Q: The target is a cupin domain-containing protein from a Chitinophagaceae bacterium.

Target sequence: MRYLIVFACFSVTNLFAQSHVSLDTLIPKGAYENISLQPLNSDSNVTSIVIWIKEEVKPHLHATHSEHAYILEGSGRMLLDGKTIDVKAGDLIFMPQGIVHAVKVTSAVPMKVLSIQAPAFDGKDRIAVDVQW

Starting nanobody, numbered sequentially like the target: QVQLVESGGGLVQAGGSLRLSCAASGSTSSIVLMGWYRQAPGKQRDFLAVILSDGRPKYADSVKGRFTISRDNAKNTAYLQMNSLKVEDTAVYYCAAVLRGGTGKHYWGQGTQVTVSS

In silico complex, binder last:
């Protein structure tokens, strides 16, 4: 009689992710020149990130993601599909797939933004577009 | 200023193939990208694909593997090869271009109807 040895493969090590984050007290972890990113939460459907911008985000588009940006602090001018809009704390901006957008910060403090991207952000879906604005 | 004219739309059976063309005229040397979008009745315009002036393509996940964008810079023409078509691909298909030195505004064609029957 041979014993059947069943190997149960437990390969999953879940990295701890915080499901509750107080955004109003969140600050950059260190010095940065223009942009600081703090990933918050992610699953296969969605990624949330806090972004601090001192000066600008250059013109680009996302091919595989839609993005909502909620402005927590500061103000700026946004390029969105050929139009320039003034944005400030409390504004929600939707950047659909394939639409060119950019930011110039106008406030003395950095612009602090909650970025929500769907589906999950892989770090590669930012296509630079050589436009002037 | 550019003008964009789409062609190649029509009726096709599910599982079939169709090739769309977009001919650009005007300030075509300033084009930094060309793209394809679609709009089904009652829906927002959806991004499908973009091709950069250097020939690099990018795709929405919904069409990756089924659709192929290409361009012929000598003819100022972008193409969309659509394979394995589904009924949910039924839409008006729009070509777009973005110009170097502009504001990032999309210039749009008039659209071409694609109808996929079951």
């Amino acid at each position: 009689m041979r014993y059947l040895i069943v190997f149960a493969c437990f390969s999953v090590t879940n990295l701890f992710a915080q499901s509750h984050v107080s955004l109003d007290t969140l600050i950059p972890k260190g010095a940065y020149e223009n942009i600081s990113l703090q990933p918050l939460n992610s699953d296969s459907n969605v990624t949330s990130i806090v972004i601090w911008i001192k000066e600008e985000v250059k013109p680009h588009l996302h091919a595989t993601h839609s993005e909502h940006a909620y402005i927590l602090e500061g103000s700026g001018r946004m390029l969105l599909d050929g139009k320039t809009i003034d944005v400030k704390a409390g504004d929600l901006i939707f950047m659909p797939q394939g639409i060119v957008h950019a930011v110039k910060v106008t406030s003395a403090v950095p612009m602090k933004v909650l970025s929500i991207q769907a589906p999950a952000f892989d770090g590669k879906d930012r296509i630079a577009v050589d436009v002037q604005w | 200023q550019v003008q964009l004219v789409e062609s190649g739309g029509g009726l096709v059976q599910a599982g079939g193939s169709l090739r769309l063309s977009c001919a650009a005229s005007g300030s075509t040397s300033s084009i930094v990208l060309m793209g394809w979008y679609r709009q089904a009745p009652g829906k927002q315009r959806d991004f499908l694909a973009v091709i950069l002036s250097d020939g690099r393509p990018k795709y929405a996940d919904s069409v990756k593997g089924r659709f192929t964008i290409s361009r012929d810079n000598a003819k100022n023409t972008a193409y969309l090869q659509m394979n394995s078509l589904k009924v949910e691909d039924t839409a008006v298909y729009y070509c777009a271009a973005v110009l170097r030195g502009g504001t990032g505004k999309h210039y749009w064609g008039q659209g071409t109807q694609v109808t996929v029957s079951s």

A: All structures and binding effects here are computed by a model, not measured.

Q: V32L+K105R in the binder: good idea or bad idea for binding?

A: Bad idea; predicted binding drops sharply. In the parent, the best design so far, V32 in CDR1 grazes target V129 and D130, and K105 in CDR3 grazes target D81 and G82. The variant has no reliable modelled placement, so its contacts cannot explain the drop.

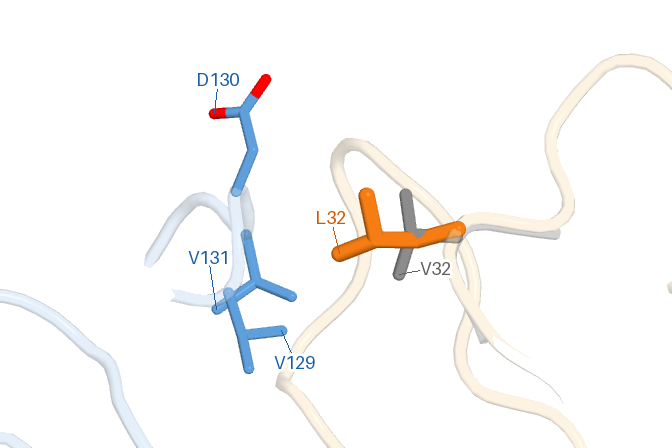
Binder V32L near target V129, D130 and V131, with the old side chain gray, the new one orange and target residues blue. Dashes in these pictures mark polar contacts in a single prediction; the text follows the consensus of the predictions, so the two can differ.

Q: Is K58A+K105R an upgrade?

A: More of a predicted sidegrade, so the parent stays. Alanine at 58 in CDR2 gives up lysine's packing against target I127, R105 stays peripheral, and binder G102 loses a backbone hydrogen bond to target Q132. Since K105R is tolerated here, suspicion for the previous drop leans toward V32L.

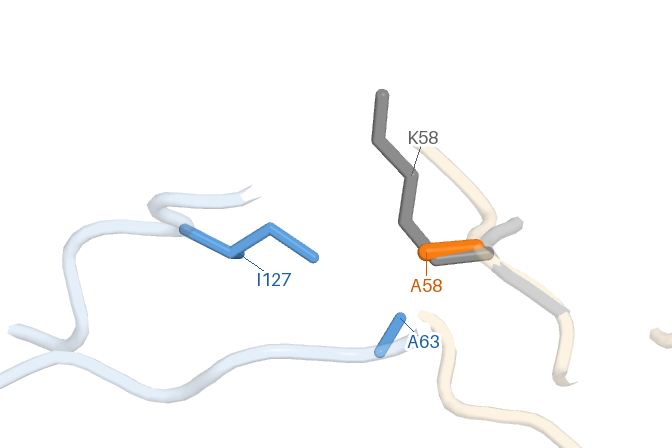
Binder K58A with target A63 and I127.

Q: Imagine a binder differing from the parent only by L33M+K105S. How would its affinity compare?

A: Lower, by prediction. Binder L33 in CDR1 rests against target V129, a natural hydrophobic pairing. Methionine is more flexible, and serine removes a positive charge near target D81. Either might matter, but the variant's position is too uncertain to tell.

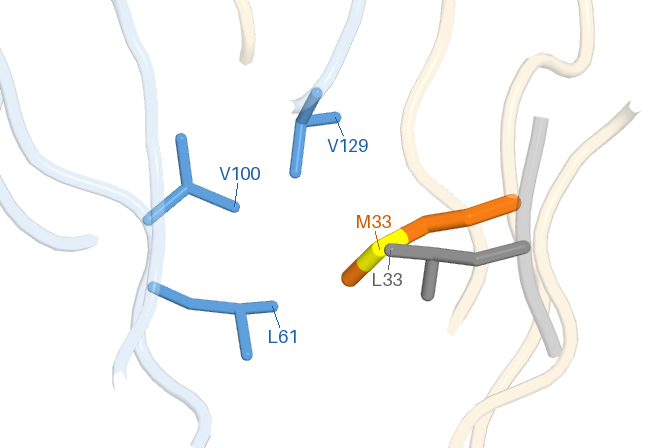
Binder L33M with target L61, V100 and V129.

Q: Would G101L+G104I tighten or loosen the grip on the target?

A: Loosen it greatly, the model says, and no dependable pose emerges. These CDR3 glycines make only glancing contacts, G101 with target Q132 and G104 with target D81, G82, V100 and V131. Glycine permits turns that other residues resist, so at least one may be needed for loop shape.

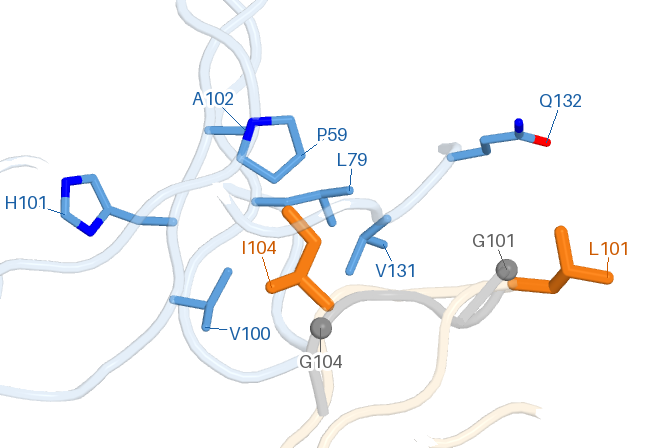
Binder G104I+G101L with target residues including L79, V100, V131 and Q132.

Q: Relative to the parent, would Y59D+L99I be expected to raise or lower binding?

A: Lower it, most likely. Binder position 59 in CDR2 skims target A63 and T64 before and after, as position 99 in CDR3 skims target V131. Binder K58 even gains packing with target A63, so the contacts don't explain the loss.

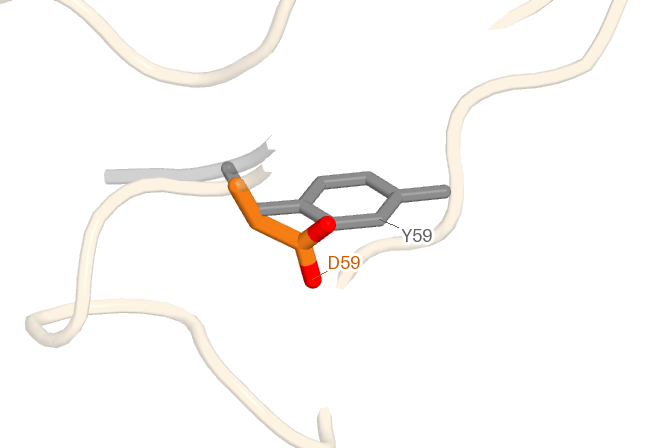
Binder Y59D, with no target residue close enough to be drawn.

Q: Could G102L+H106N cost the binder some of its grip?

A: Yes, the predicted grip loosens badly. In the parent's CDR3, G102 shares a backbone hydrogen bond with target Q132, while H106 hydrogen-bonds to target D81 and the G98 backbone and leans on target I99. The variant cannot be placed with confidence, and either mutation could be responsible.

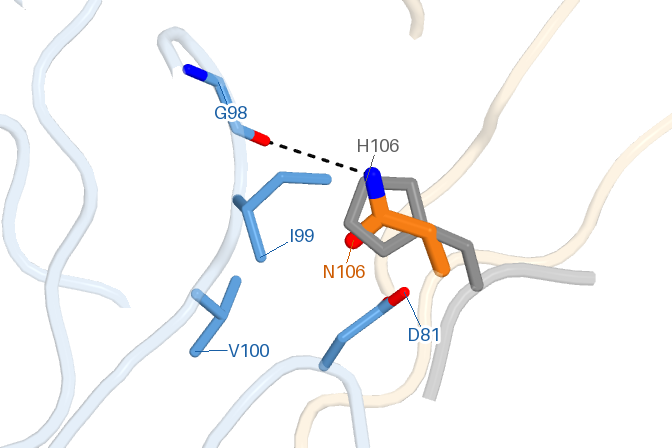
Binder H106N with target D81, G98, I99 and V100.

Q: L52D+R100S: good idea or bad idea?

A: Bad idea; computed binding falls. Aspartate at 52 in CDR2 abandons leucine's hydrophobic contact with target I127, and serine at 100 in CDR3 cannot keep arginine's salt bridge to target D130. Binder L33 and D61 also lose their packing with target V129 and T64. A new hydrogen bond from binder K58 to the target's K124 backbone apparently cannot compensate.

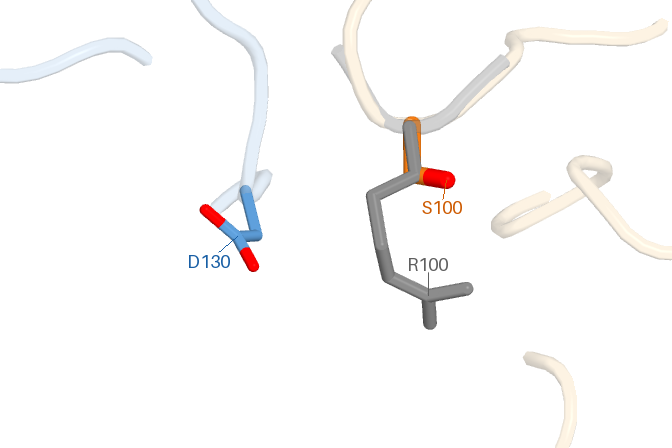
Binder R100S with target D130.

Q: Is T103N+K105R an upgrade?

A: Yes, a predicted upgrade, and it becomes the parent. Binder T103 in CDR3 sat against target G82 and hydrogen-bonded to its backbone. N103 bonds to G82 backbone to backbone and also reaches target L79, while R105 stays at the margin. Binder V32 now nestles against target V129, R100 shifts its packing from target D130 to Q132, and G102 loses its bond to Q132. Asparagine suits tight turns and may reseat the loop, though it is never tested alone.

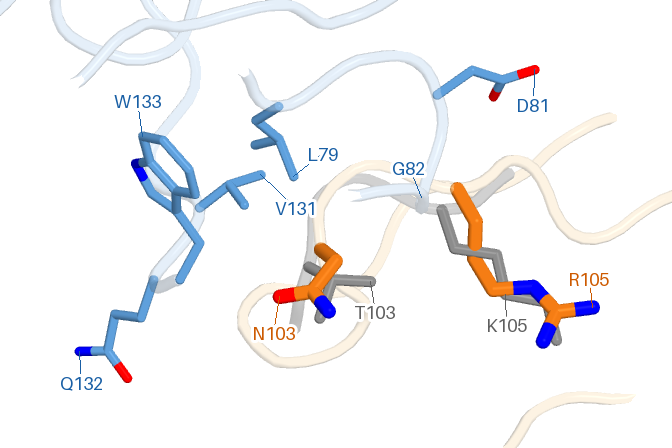
Binder T103N+K105R with target L79, D81, G82 and V131 through W133.

Q: Picture the new parent with only G102P+G104R changed. How would its affinity compare?

A: Far lower in the prediction, with no trustworthy pose. Binder G102 just brushes target G82, and G104 lies lightly beside target D81, G82, V100 and V131. Proline restricts the backbone and arginine needs room, so either could upset the turn around N103.

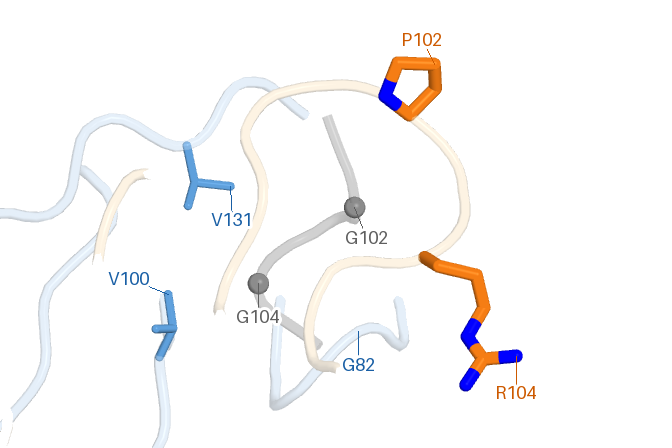
Binder G104R+G102P laid onto the parent's pose, with target G82, V100 and V131.

Q: Would L52T+L99T tighten or loosen the grip?

A: Loosen it considerably, as modelled. Threonine is shorter and more polar than leucine, and at binder position 52 it hardly reaches target I127. Position 99 stays marginal to target V131. Binder V32 slips off target V129, while K58 gains a hydrogen bond to the target's K124 backbone. Both leucines have now been replaced in two losing pairs, suggesting that one or both matter.

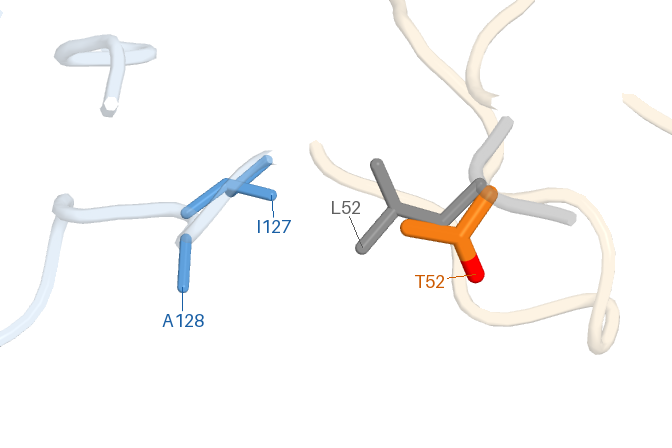
Binder L52T with target I127 and A128.

Q: Would G101E+H106L be expected to raise or lower binding?

A: Raise it, most likely, and both mutations carry forward. Binder position 101 has no stable target contact before or after. L106 surrenders histidine's hydrogen bonds to target D81 and G98 and only brushes them and I99. The contacts don't account for the gain, but those bonds appear dispensable, as does the glycine at 101.

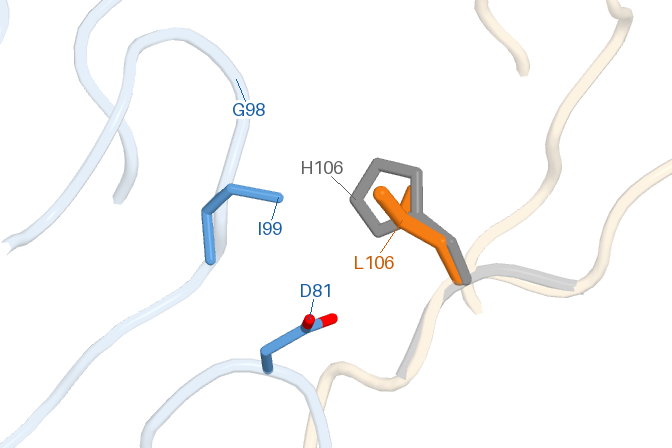
Binder H106L with target D81, G98 and I99.

Q: Could K58S+Y59W cost the binder some grip?

A: No, the predicted grip stays about as before, and the parent is kept. Binder S58 lies against target I127 as lysine did, and W59 is as peripheral to target A63 and T64 as tyrosine was. Position 58 seems not to need a positive charge.

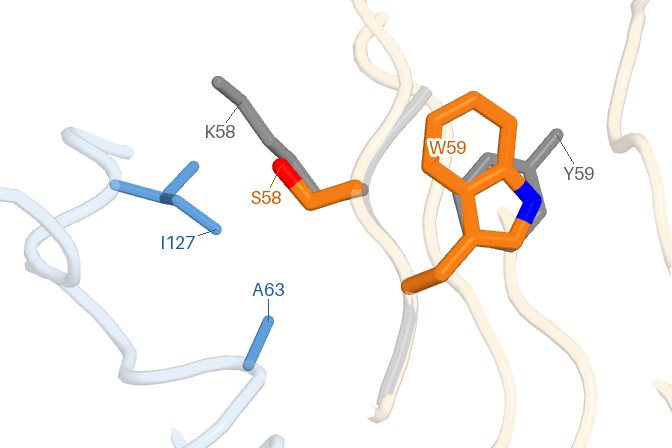
Binder K58S+Y59W with target A63 and I127.

Q: L33R+G102A: good idea or bad idea?

A: Bad idea; modelled binding plunges. Binder R33 trades leucine's contact with target V129 for packing against target L61 and a hydrogen bond to the target's G98 backbone. That puts a charge among hydrophobic residues, which may be costly. A102 grazes target G82 just as glycine did, but even a methyl group could strain the turn.

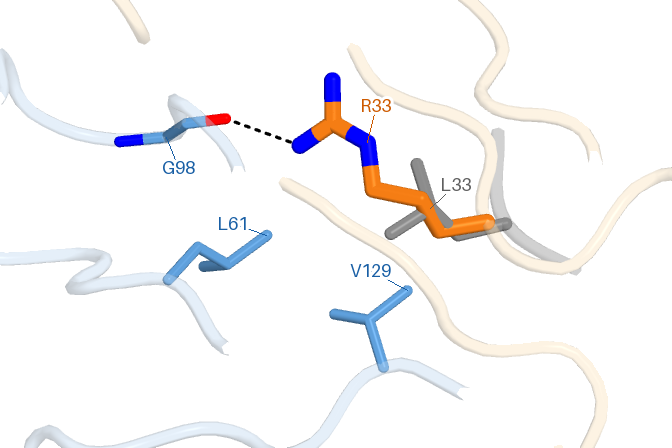
Binder L33R with target L61, G98 and V129.

Q: Is R100K+G104I an upgrade?

A: No, a large predicted downgrade. Binder K100 keeps the charge but loses arginine's salt bridge to target D130, along with its backbone bond and packing at Q132. I104 gains hydrophobic contacts with target L79, V100 and V131 and a backbone bond to G82. Meanwhile binder N103 loses target L79, V32 loses D130, and L52 loses I127. The added bulk may displace the contacts around it, though lysine could share the blame.

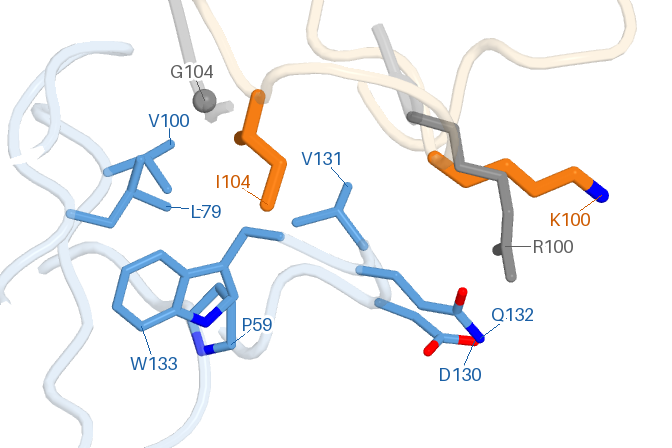
Binder G104I+R100K with target residues including L79, V100, D130, V131 and Q132.

Q: Suppose a binder differs from the parent only by K58A+Y59L. How would its affinity compare?

A: Higher, by prediction, so this is the new parent. Binder A58 retreats from target I127, and L59 remains at the fringe of target A63 and T64. No new contact explains the gain. K58A was in a neutral pair earlier, which hints at Y59L or the combination, but the parent was different then.

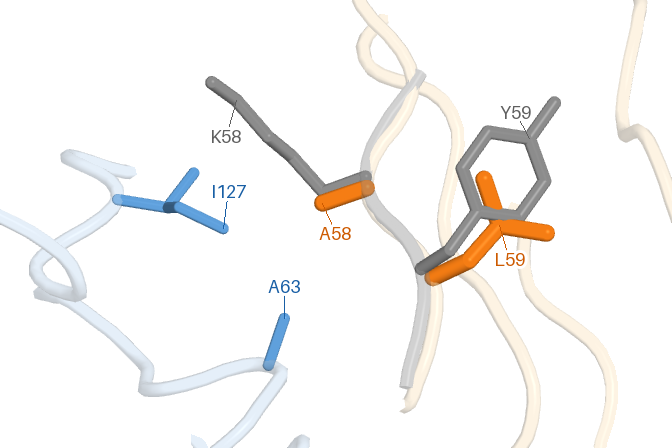
Binder K58A+Y59L with target A63 and I127.

Q: Would L33M+L106Y tighten or loosen the grip?

A: Neither, likely, so the parent stands. Binder M33 keeps target V129 and adds L61 and V100. Y106, unlike the loosely touching leucine, presses against target D81 and V100 and hydrogen-bonds to the target backbone at G98 and V100. Binder V50 also meets target L61. However, binder V98 loses target V100, and N103 exchanges its L79 packing and G82 backbone bond for a backbone bond to Q132. The gains and losses may cancel.

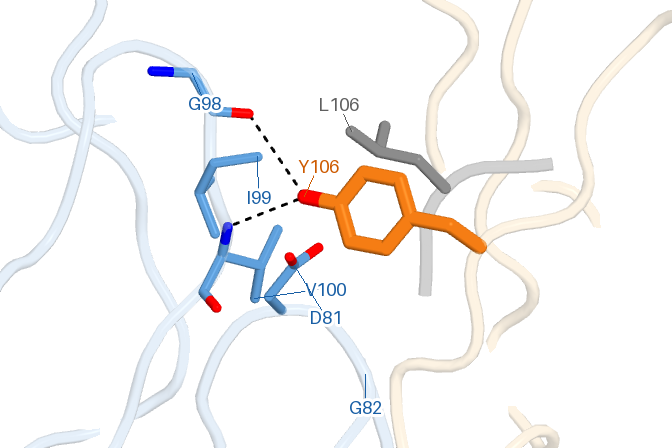
Binder L106Y with target D81, G82, G98, I99 and V100.

Q: Would A58L+R100Y be expected to raise or lower binding?

A: Lower it steeply, most likely. Binder L58 restores packing with target I127. Y100 keeps the backbone bond to target Q132 and lies along D130 through Q132, but being uncharged it forms no salt bridge. Binder V32 also loses target V129 and D130. Every replacement of R100 has broken that bridge and fared worse, which suggests it matters, although each came with a second mutation.

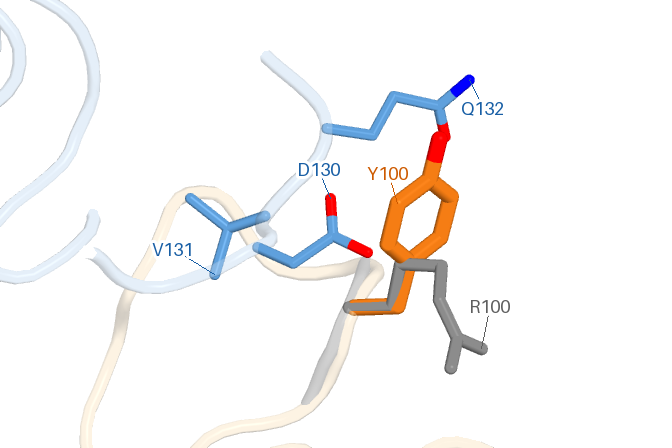
Binder R100Y with target D130, V131 and Q132.

Q: Which design is best overall?

A: The one carrying K58A+Y59L+G101E+T103N+K105R+H106L. Its predicted binding is far better than the starting design's, and its interface is modelled with confidence.

Final sequence: QVQLVESGGGLVQAGGSLRLSCAASGSTSSIVLMGWYRQAPGKQRDFLAVILSDGRPALADSVKGRFTISRDNAKNTAYLQMNSLKVEDTAVYYCAAVLREGNGRLYWGQGTQVTVSS

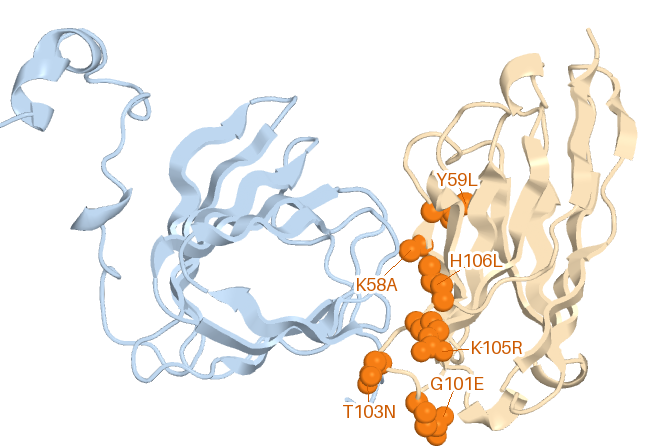
The final complex, with the target pale blue, the binder pale orange and side chains that differ from the start as orange spheres.

Q: What does this target want from a binder?

A: The predictions favor hydrophobic side chains along the target's I127 to V129 loop stretch: binder L52 against I127, and V32 and L33 against V129. Methionine at 33 can be tolerated. Next to that patch they favor arginine at binder position 100, pairing with target D130 and holding Q132. Binder N103 meets target L79 and G82, and V98 meets target V100.

The binder's framework contributes too, though it was never varied: Y37 hydrogen-bonds to the target's G98 backbone, F47 covers target A63, Q97 and G98, and D61 lies against target T64. Binder positions 58, 59, 101, 105 and 106 allow some change, with the best design holding alanine, leucine, glutamate, arginine and leucine there.

Since mutations always came in pairs, the cautions are inferences. The predictions argue against replacing binder G102, G104, L99 or R100, enlarging V32, putting a polar residue at 52, or placing a charge at 33 or 59. They favor preserving the hydrophobic patch, the salt bridge and the glycine-flanked turn over simply adding contacts.